# Reading an antibody interface on HndB, one side chain at a time

Let's begin with the surface our antibody covers. It is a mostly helical patch, edged by loops, on HndB, a subunit of the NADP-reducing hydrogenase from Clostridia. Aromatic side chains sit here among charged ones, so a binder has both kinds of chemistry to meet.

Here is the target: MISLADLNEIKRSYREPEGVQIVVRLGICGASVGAKEVFETFKNVVKEKGITGVRIYTTGCIGLCSQEPVVDVVVPGMPRVTYTFVTPEKARGIIFHHIERKQIIKEWVIPNLG

And here is the starting antibody Fv: VH: QVQLQESGPGLVKPSETLSLTCTVSGFSVSDYDSHWVRQAPGKGLEWLGVILFSGGTAYNTPFTSRLTISVDTSKNQFSLKLSSVTAADTAVYYCARDDSSALAHWGQGTLVTVSS VL: EIVLTQSPDFQSVTPKEKVTITCRASQSVYKFLHWYQQKPDQSPKLLIKHGSELHSGIPSRFSGSGSGTDFTLTINSLEAEDAATYYCQQSFSPPLTFGQGTKLEIK

Every structure and outcome we discuss is computed, not measured. Antibody residues carry HC for heavy chain or LC for light chain, and residues without a prefix belong to the target. Numbering runs sequentially along each chain and follows no antibody scheme.

At the outset, the HC gathers around E100, R101 and K102, while the LC covers the aromatic residues F96, H97 and W108 and their neighbours. We compare each mutant with the parent, meaning the best design so far.

## 1. HC S100L

The HC S100L change seems to hurt predicted binding badly. This CDR-H3 serine only grazes Q103, yet with leucine the antibody has no reliable placement on the target. Perhaps the larger, nonpolar side chain doesn't fit, but such a faint contact explains little. We keep serine.

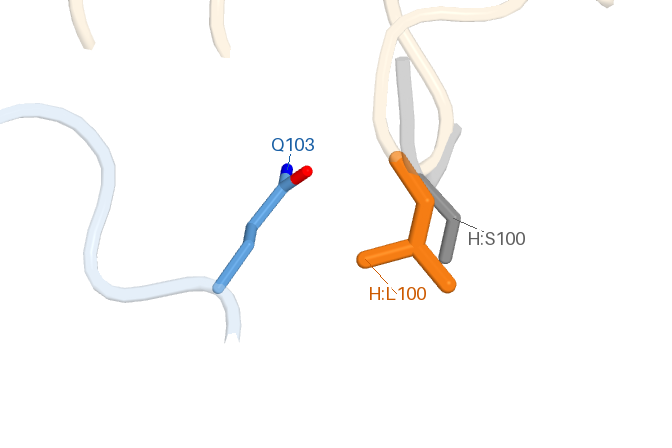
HC S100L near target Q103, overlaid on the parent's pose, with the old side chain gray, the new one orange and the target residue blue. Throughout, dashed lines are the polar contacts of just the one model drawn; the text counts only contacts that most of the models share.

## 2. LC Y30N

Predicted affinity after LC Y30N is sharply reduced. The CDR-L1 tyrosine hydrogen-bonds to E89 and rests against K90 and W108. The mutant's binding geometry is uncertain, but we can infer that asparagine, although polar, lacks the reach and flat surface for those jobs. Tyrosine stays.

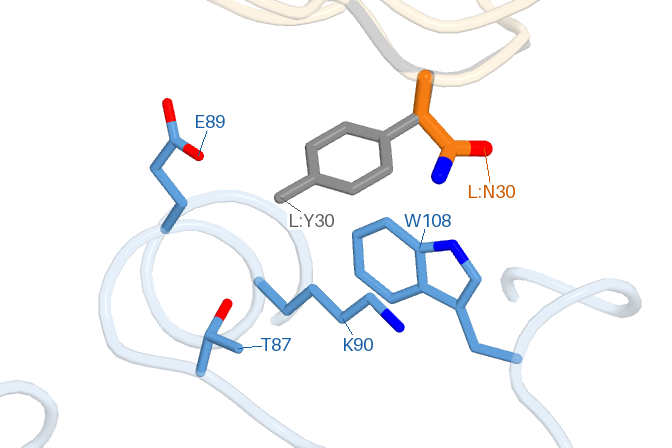
LC Y30N overlaid on the parent's pose, with target T87, E89, K90 and W108.

## 3. LC F92V

LC F92V greatly weakens modelled binding. In CDR-L3, the phenylalanine lies against E89, G93 and W108, while its backbone hydrogen-bonds to H97. Valine yields no trustworthy complex. Glycine leaves room on a helix surface, and a short, branched side chain probably cannot fill the space over G93 as a ring does.

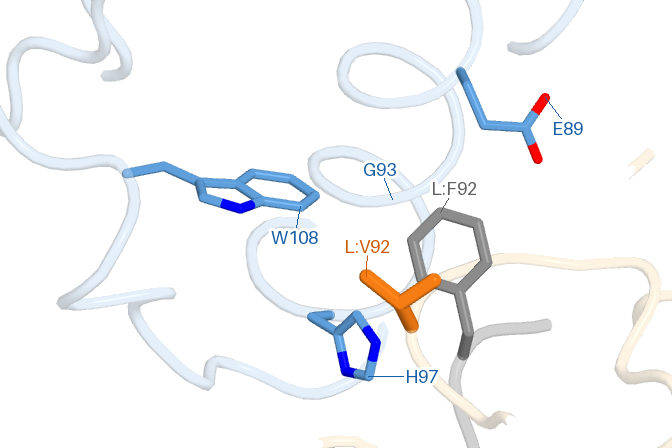
LC F92V with target E89, G93, H97 and W108.

## 4. LC F92E

Now look at LC F92E, made from the same parent. The prediction is much poorer binding, again without a dependable pose. Glutamate removes the ring next to G93 and W108 and would bring a negative charge near E89. Repulsion may contribute, though valine suggests that losing the ring is damaging enough.

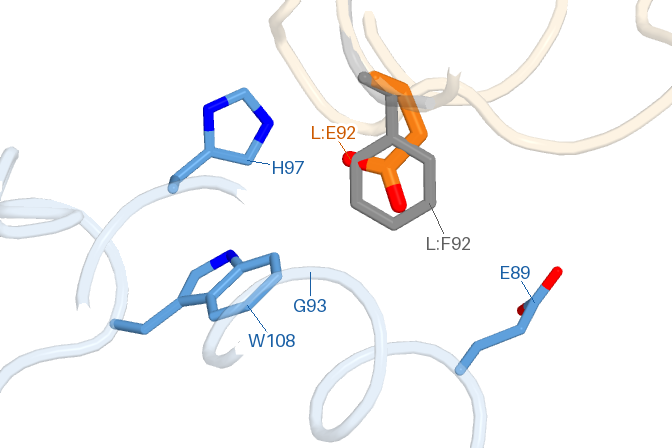
LC F92E overlaid on the parent's pose, with target E89, G93, H97 and W108.

## 5. HC S101G

Grafting HC S101G onto the parent loosens its predicted grip considerably. This CDR-H3 serine hydrogen-bonds to the target's R101, and we cannot say where the mutant sits. Glycine has no hydroxyl and gives the backbone more freedom, and either could unsettle the loop. We retain serine.

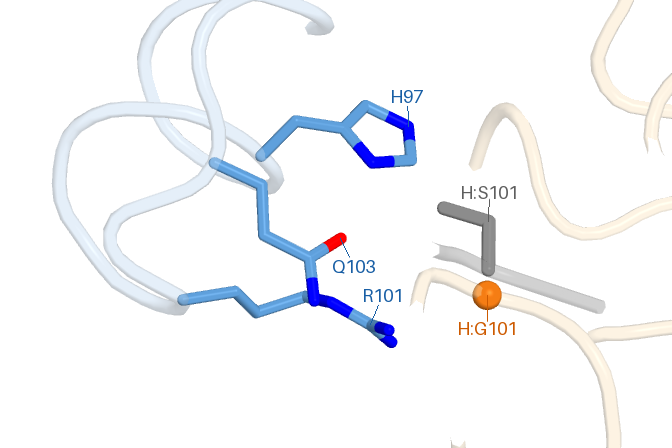
HC S101G with target H97, R101 and Q103.

## 6. LC P94G

Think of LC P94G as a major downgrade to computed binding. The CDR-L3 proline nestles against F96, whereas the glycine mutant finds no convincing fit. We have swapped the most constrained residue for the most flexible, plausibly losing both a nonpolar contact and the loop's shape.

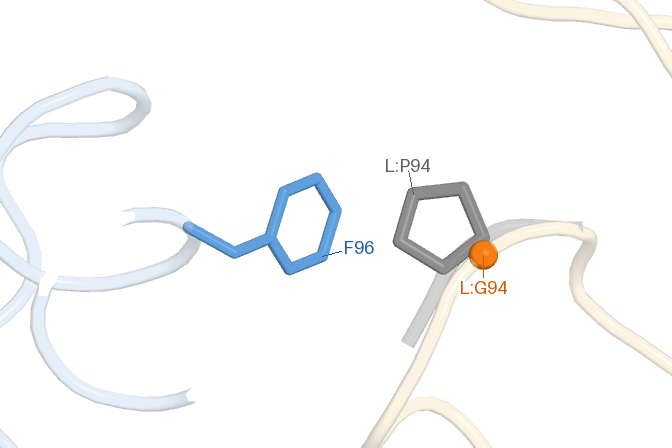
LC P94G overlaid on the parent's pose, with target F96.

## 7. HC D98S

The HC D98S change appears to do severe harm to predicted binding. The CDR-H3 aspartate forms a salt bridge with R101, as does HC D33 in CDR-H1. With neutral serine, the arrangement of the complex is in doubt. The likely lesson is that this arginine needs its acidic partner in CDR-H3, so aspartate stays.

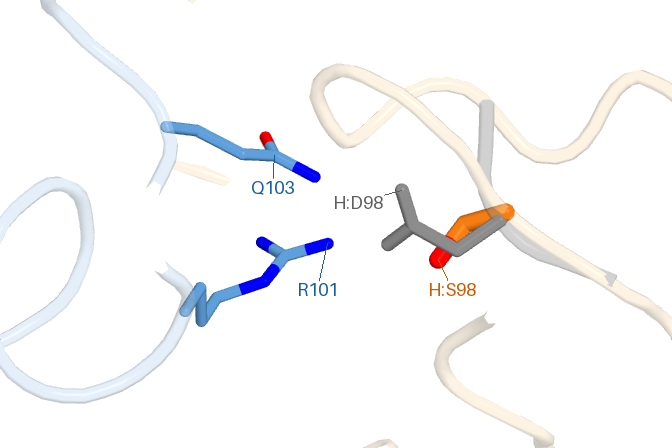
HC D98S overlaid on the parent's pose, with target R101 and Q103.

## 8. LC P94Y

Expected affinity after LC P94Y falls steeply. You might imagine tyrosine improving on proline's contact by stacking with F96, but no credible pose emerges. Since both glycine and tyrosine do poorly, proline's compact shape and fixed backbone may be what counts. Our parent is still the starting design.

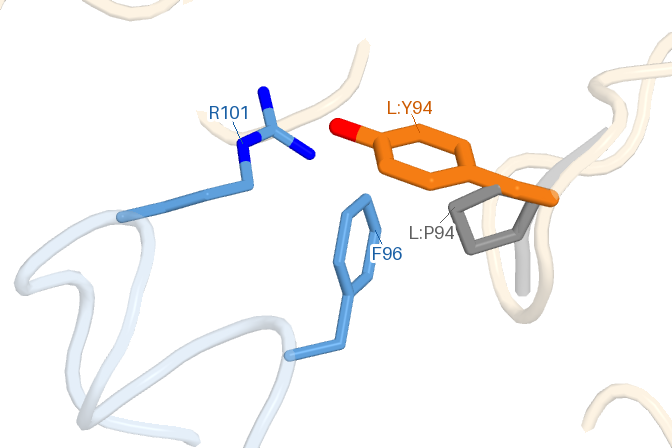
LC P94Y overlaid on the parent's pose, with target F96 and R101.

## 9. LC F32V

LC F32V drastically weakens predicted binding. The CDR-L1 phenylalanine leans on H97 and I105, and the valine mutant cannot be placed with confidence. Both side chains are hydrophobic, which suggests that the ring's size and shape matter here. We keep phenylalanine.

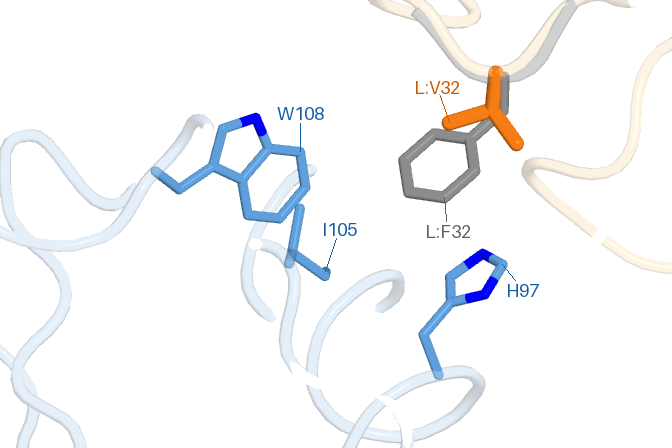
LC F32V overlaid on the parent's pose, with target H97, I105 and W108.

## 10. HC A58Y

Now look at HC A58Y. The prediction is much stronger binding. Alanine at this CDR-H2 position makes no lasting contact with the target. Tyrosine reaches K49, F96 and E100, settling against them and hydrogen-bonding to E100. A ring with a polar tip seems well suited to this mixture of aromatic and charged surface. This mutant becomes the parent.

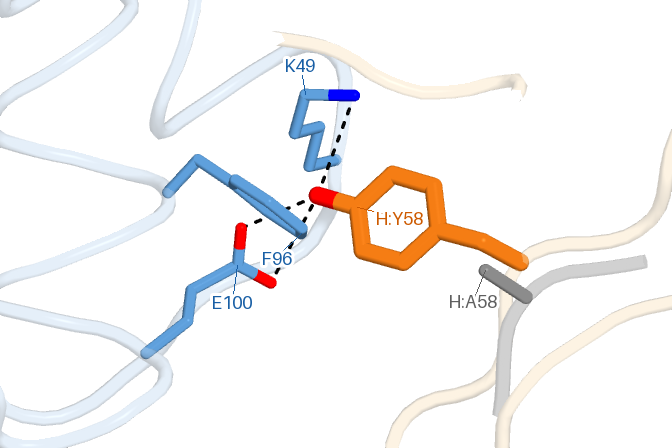
HC A58Y with target K49, F96 and E100.

## 11. LC P94F

Grafting LC P94F onto the new parent greatly loosens its modelled grip. Phenylalanine touches F96, just as proline does. But notice the other chain: HC Y58 loses its contacts with K49 and F96. The larger LC side chain may be crowding the tyrosine away from a surface they share. Proline stays.

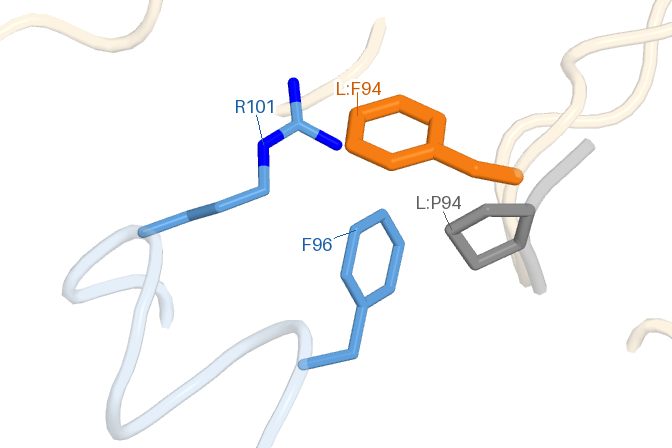
LC P94F with target F96 and R101.

## 12. LC F92Y

Think of LC F92Y as roughly neutral for predicted binding. Tyrosine preserves the contacts with E89 and W108 and the backbone bond to H97, and it adds a hydrogen bond to E89. Meanwhile, the G93 contact goes, along with the backbone hydrogen bond from LC S91 to H97. Gains and losses may cancel. The position tolerates another aromatic ring, and we keep phenylalanine.

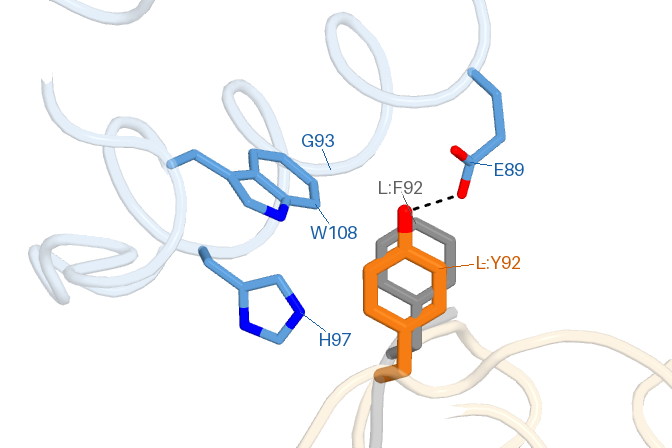
LC F92Y with target E89, G93, H97 and W108.

## 13. LC S93D

The LC S93D change seems to help computed binding. This CDR-L3 serine has no consistent partner on the target, whereas aspartate forms a salt bridge with R92. The gain probably comes from putting a complementary charge at an otherwise idle position. We carry LC S93D forward alongside HC A58Y.

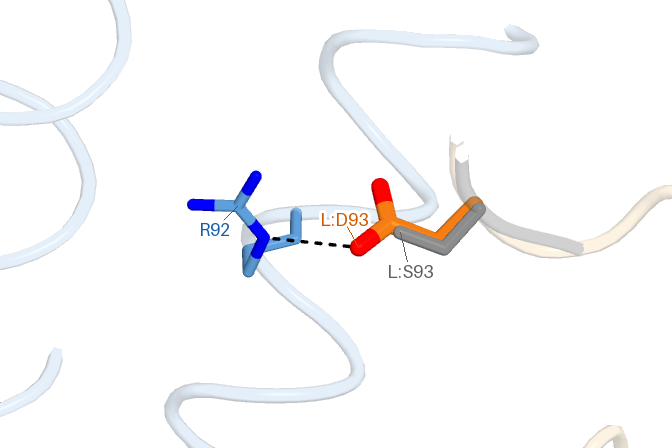
LC S93D with target R92, the earlier antibody overlaid on the mutant's pose.

## 14. HC F53Q

Predicted affinity after HC F53Q is about unchanged. The CDR-H2 phenylalanine lies along R101 and K102, and glutamine holds on to neither. Elsewhere, however, LC K31 meets E107 in a salt bridge, and LC D93 gains one with K49. Those pairings may offset the lost packing. The parent keeps phenylalanine.

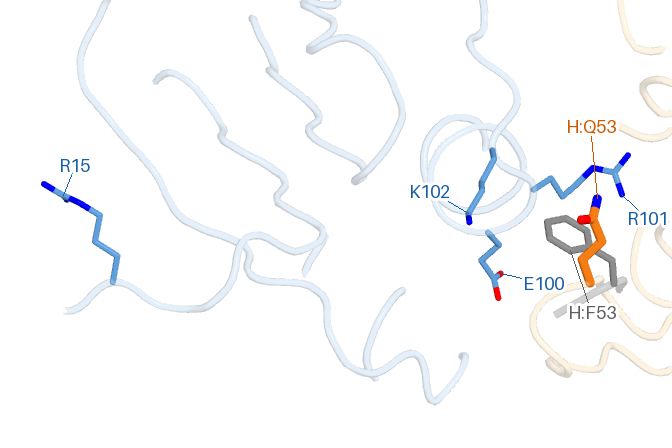
HC F53Q with target R15, E100, R101 and K102.

## 15. HC Y58V

HC Y58V leaves modelled binding about where it is. In this parent, the tyrosine contacts K49, F96 and E100, with hydrogen bonds to K49 and E100. Valine merely brushes E100, and HC L52 also loses its contact with R101.

The contacts don't explain why this costs so little. Valine may supply something alanine cannot, or LC D93 may now make the ring less necessary. Tyrosine stays, but we cannot call it essential.

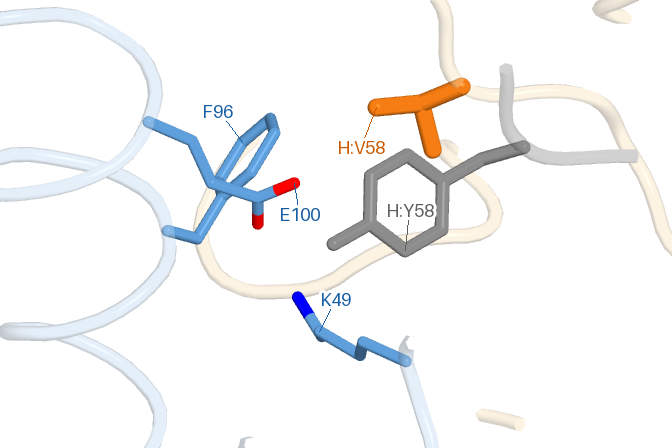
HC Y58V with target K49, F96 and E100.

## 16. LC P94I

Now consider LC P94I. The prediction is weaker binding. Isoleucine maintains proline's contact with F96, but HC Y58 loses both its packing and its hydrogen bond with K49. That echoes LC P94F. Still, HC Y58V gives up those same contacts at little cost, so a change in CDR-L3 shape may matter more. We keep proline.

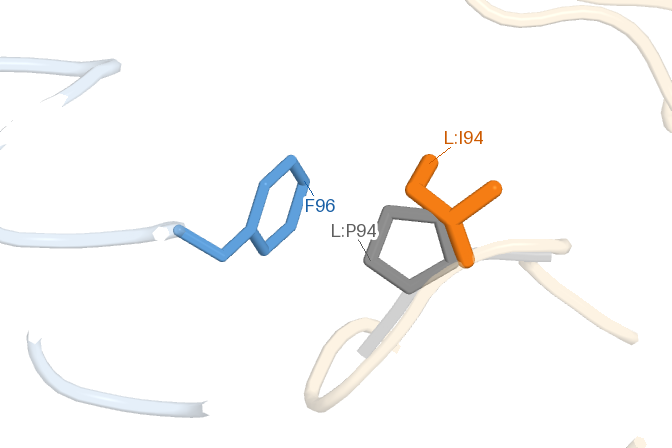
LC P94I with target F96.

## 17. LC F32P

Putting LC F32P into the parent severely loosens its predicted grip. Where phenylalanine spans H97 and I105, proline only skims H97. As with valine, the side chain seems too small for the surface, and proline may also distort CDR-L1. The parent is unchanged.

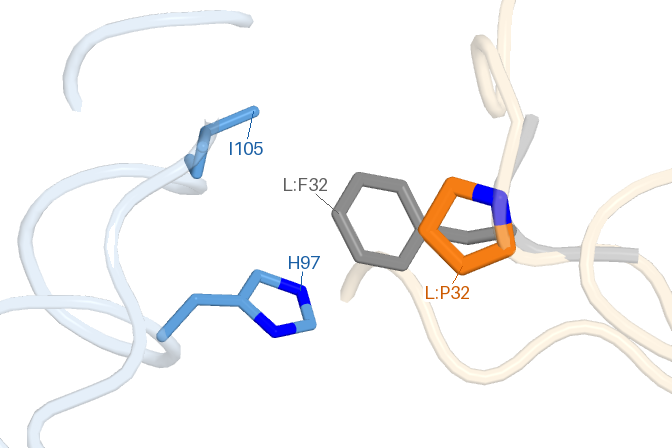
LC F32P with target H97 and I105.

## 18. HC G56R

Think of HC G56R as an upgrade to predicted binding. Glycine at this CDR-H2 position has no stable hold on the target. Arginine hydrogen-bonds to the backbone of K49 and G50, lies against I51 and forms a salt bridge with E100. Its length and charged tip apparently let it engage helix and loop together. Nearby, K49 loses its hydrogen bond with HC Y58 and gains a salt bridge with LC D93. We keep this mutation.

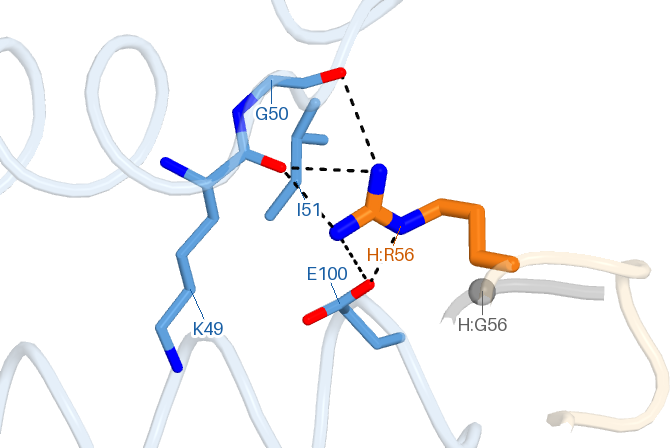
HC G56R with target K49, G50, I51 and E100.

## What HndB wants from a binder

Our best design combines HC G56R, HC A58Y and LC S93D. Its predicted binding is far better than that of the starting antibody, and its interface is modelled with confidence.

Here is its sequence: VH: QVQLQESGPGLVKPSETLSLTCTVSGFSVSDYDSHWVRQAPGKGLEWLGVILFSGRTYYNTPFTSRLTISVDTSKNQFSLKLSSVTAADTAVYYCARDDSSALAHWGQGTLVTVSS VL: EIVLTQSPDFQSVTPKEKVTITCRASQSVYKFLHWYQQKPDQSPKLLIKHGSELHSGIPSRFSGSGSGTDFTLTINSLEAEDAATYYCQQSFDPPLTFGQGTKLEIK

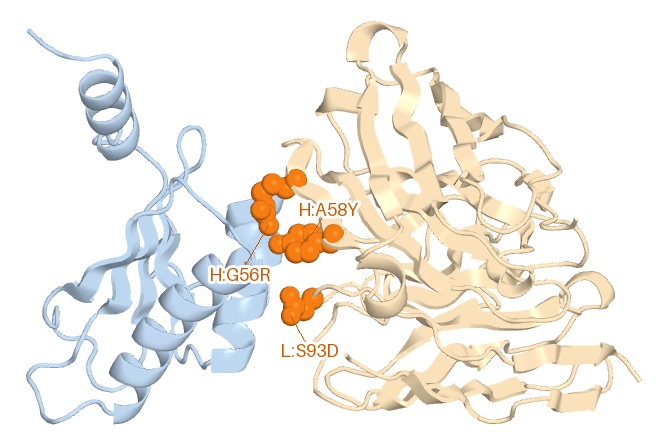
The whole final complex, with the target pale blue, the antibody pale orange and the side chains changed by HC G56R, HC A58Y and LC S93D as orange spheres.

So what should you take away? Over H97, I105 and W108, the predictions favor aromatic side chains: tyrosine at LC 30, phenylalanine at LC 32, and either one at LC 92. Beside F96, they prefer proline at LC 94 to every replacement tried.

Around that core, they favor complementary charges. HC D33 and HC D98 pair with R101, LC D93 with R92 and K49, and HC R56 with E100. Tyrosine at HC 58 is far better than alanine, although valine does about as well once LC D93 is present. HC 53 also has some latitude, accepting glutamine for phenylalanine.

Finally, the predictions argue against shrinking the LC rings, placing an acid at LC 92 or removing the charge at HC 98. They also favor keeping the small, polar serines at HC 100 and HC 101, where leucine and glycine, respectively, cost far more than the modest contacts would suggest.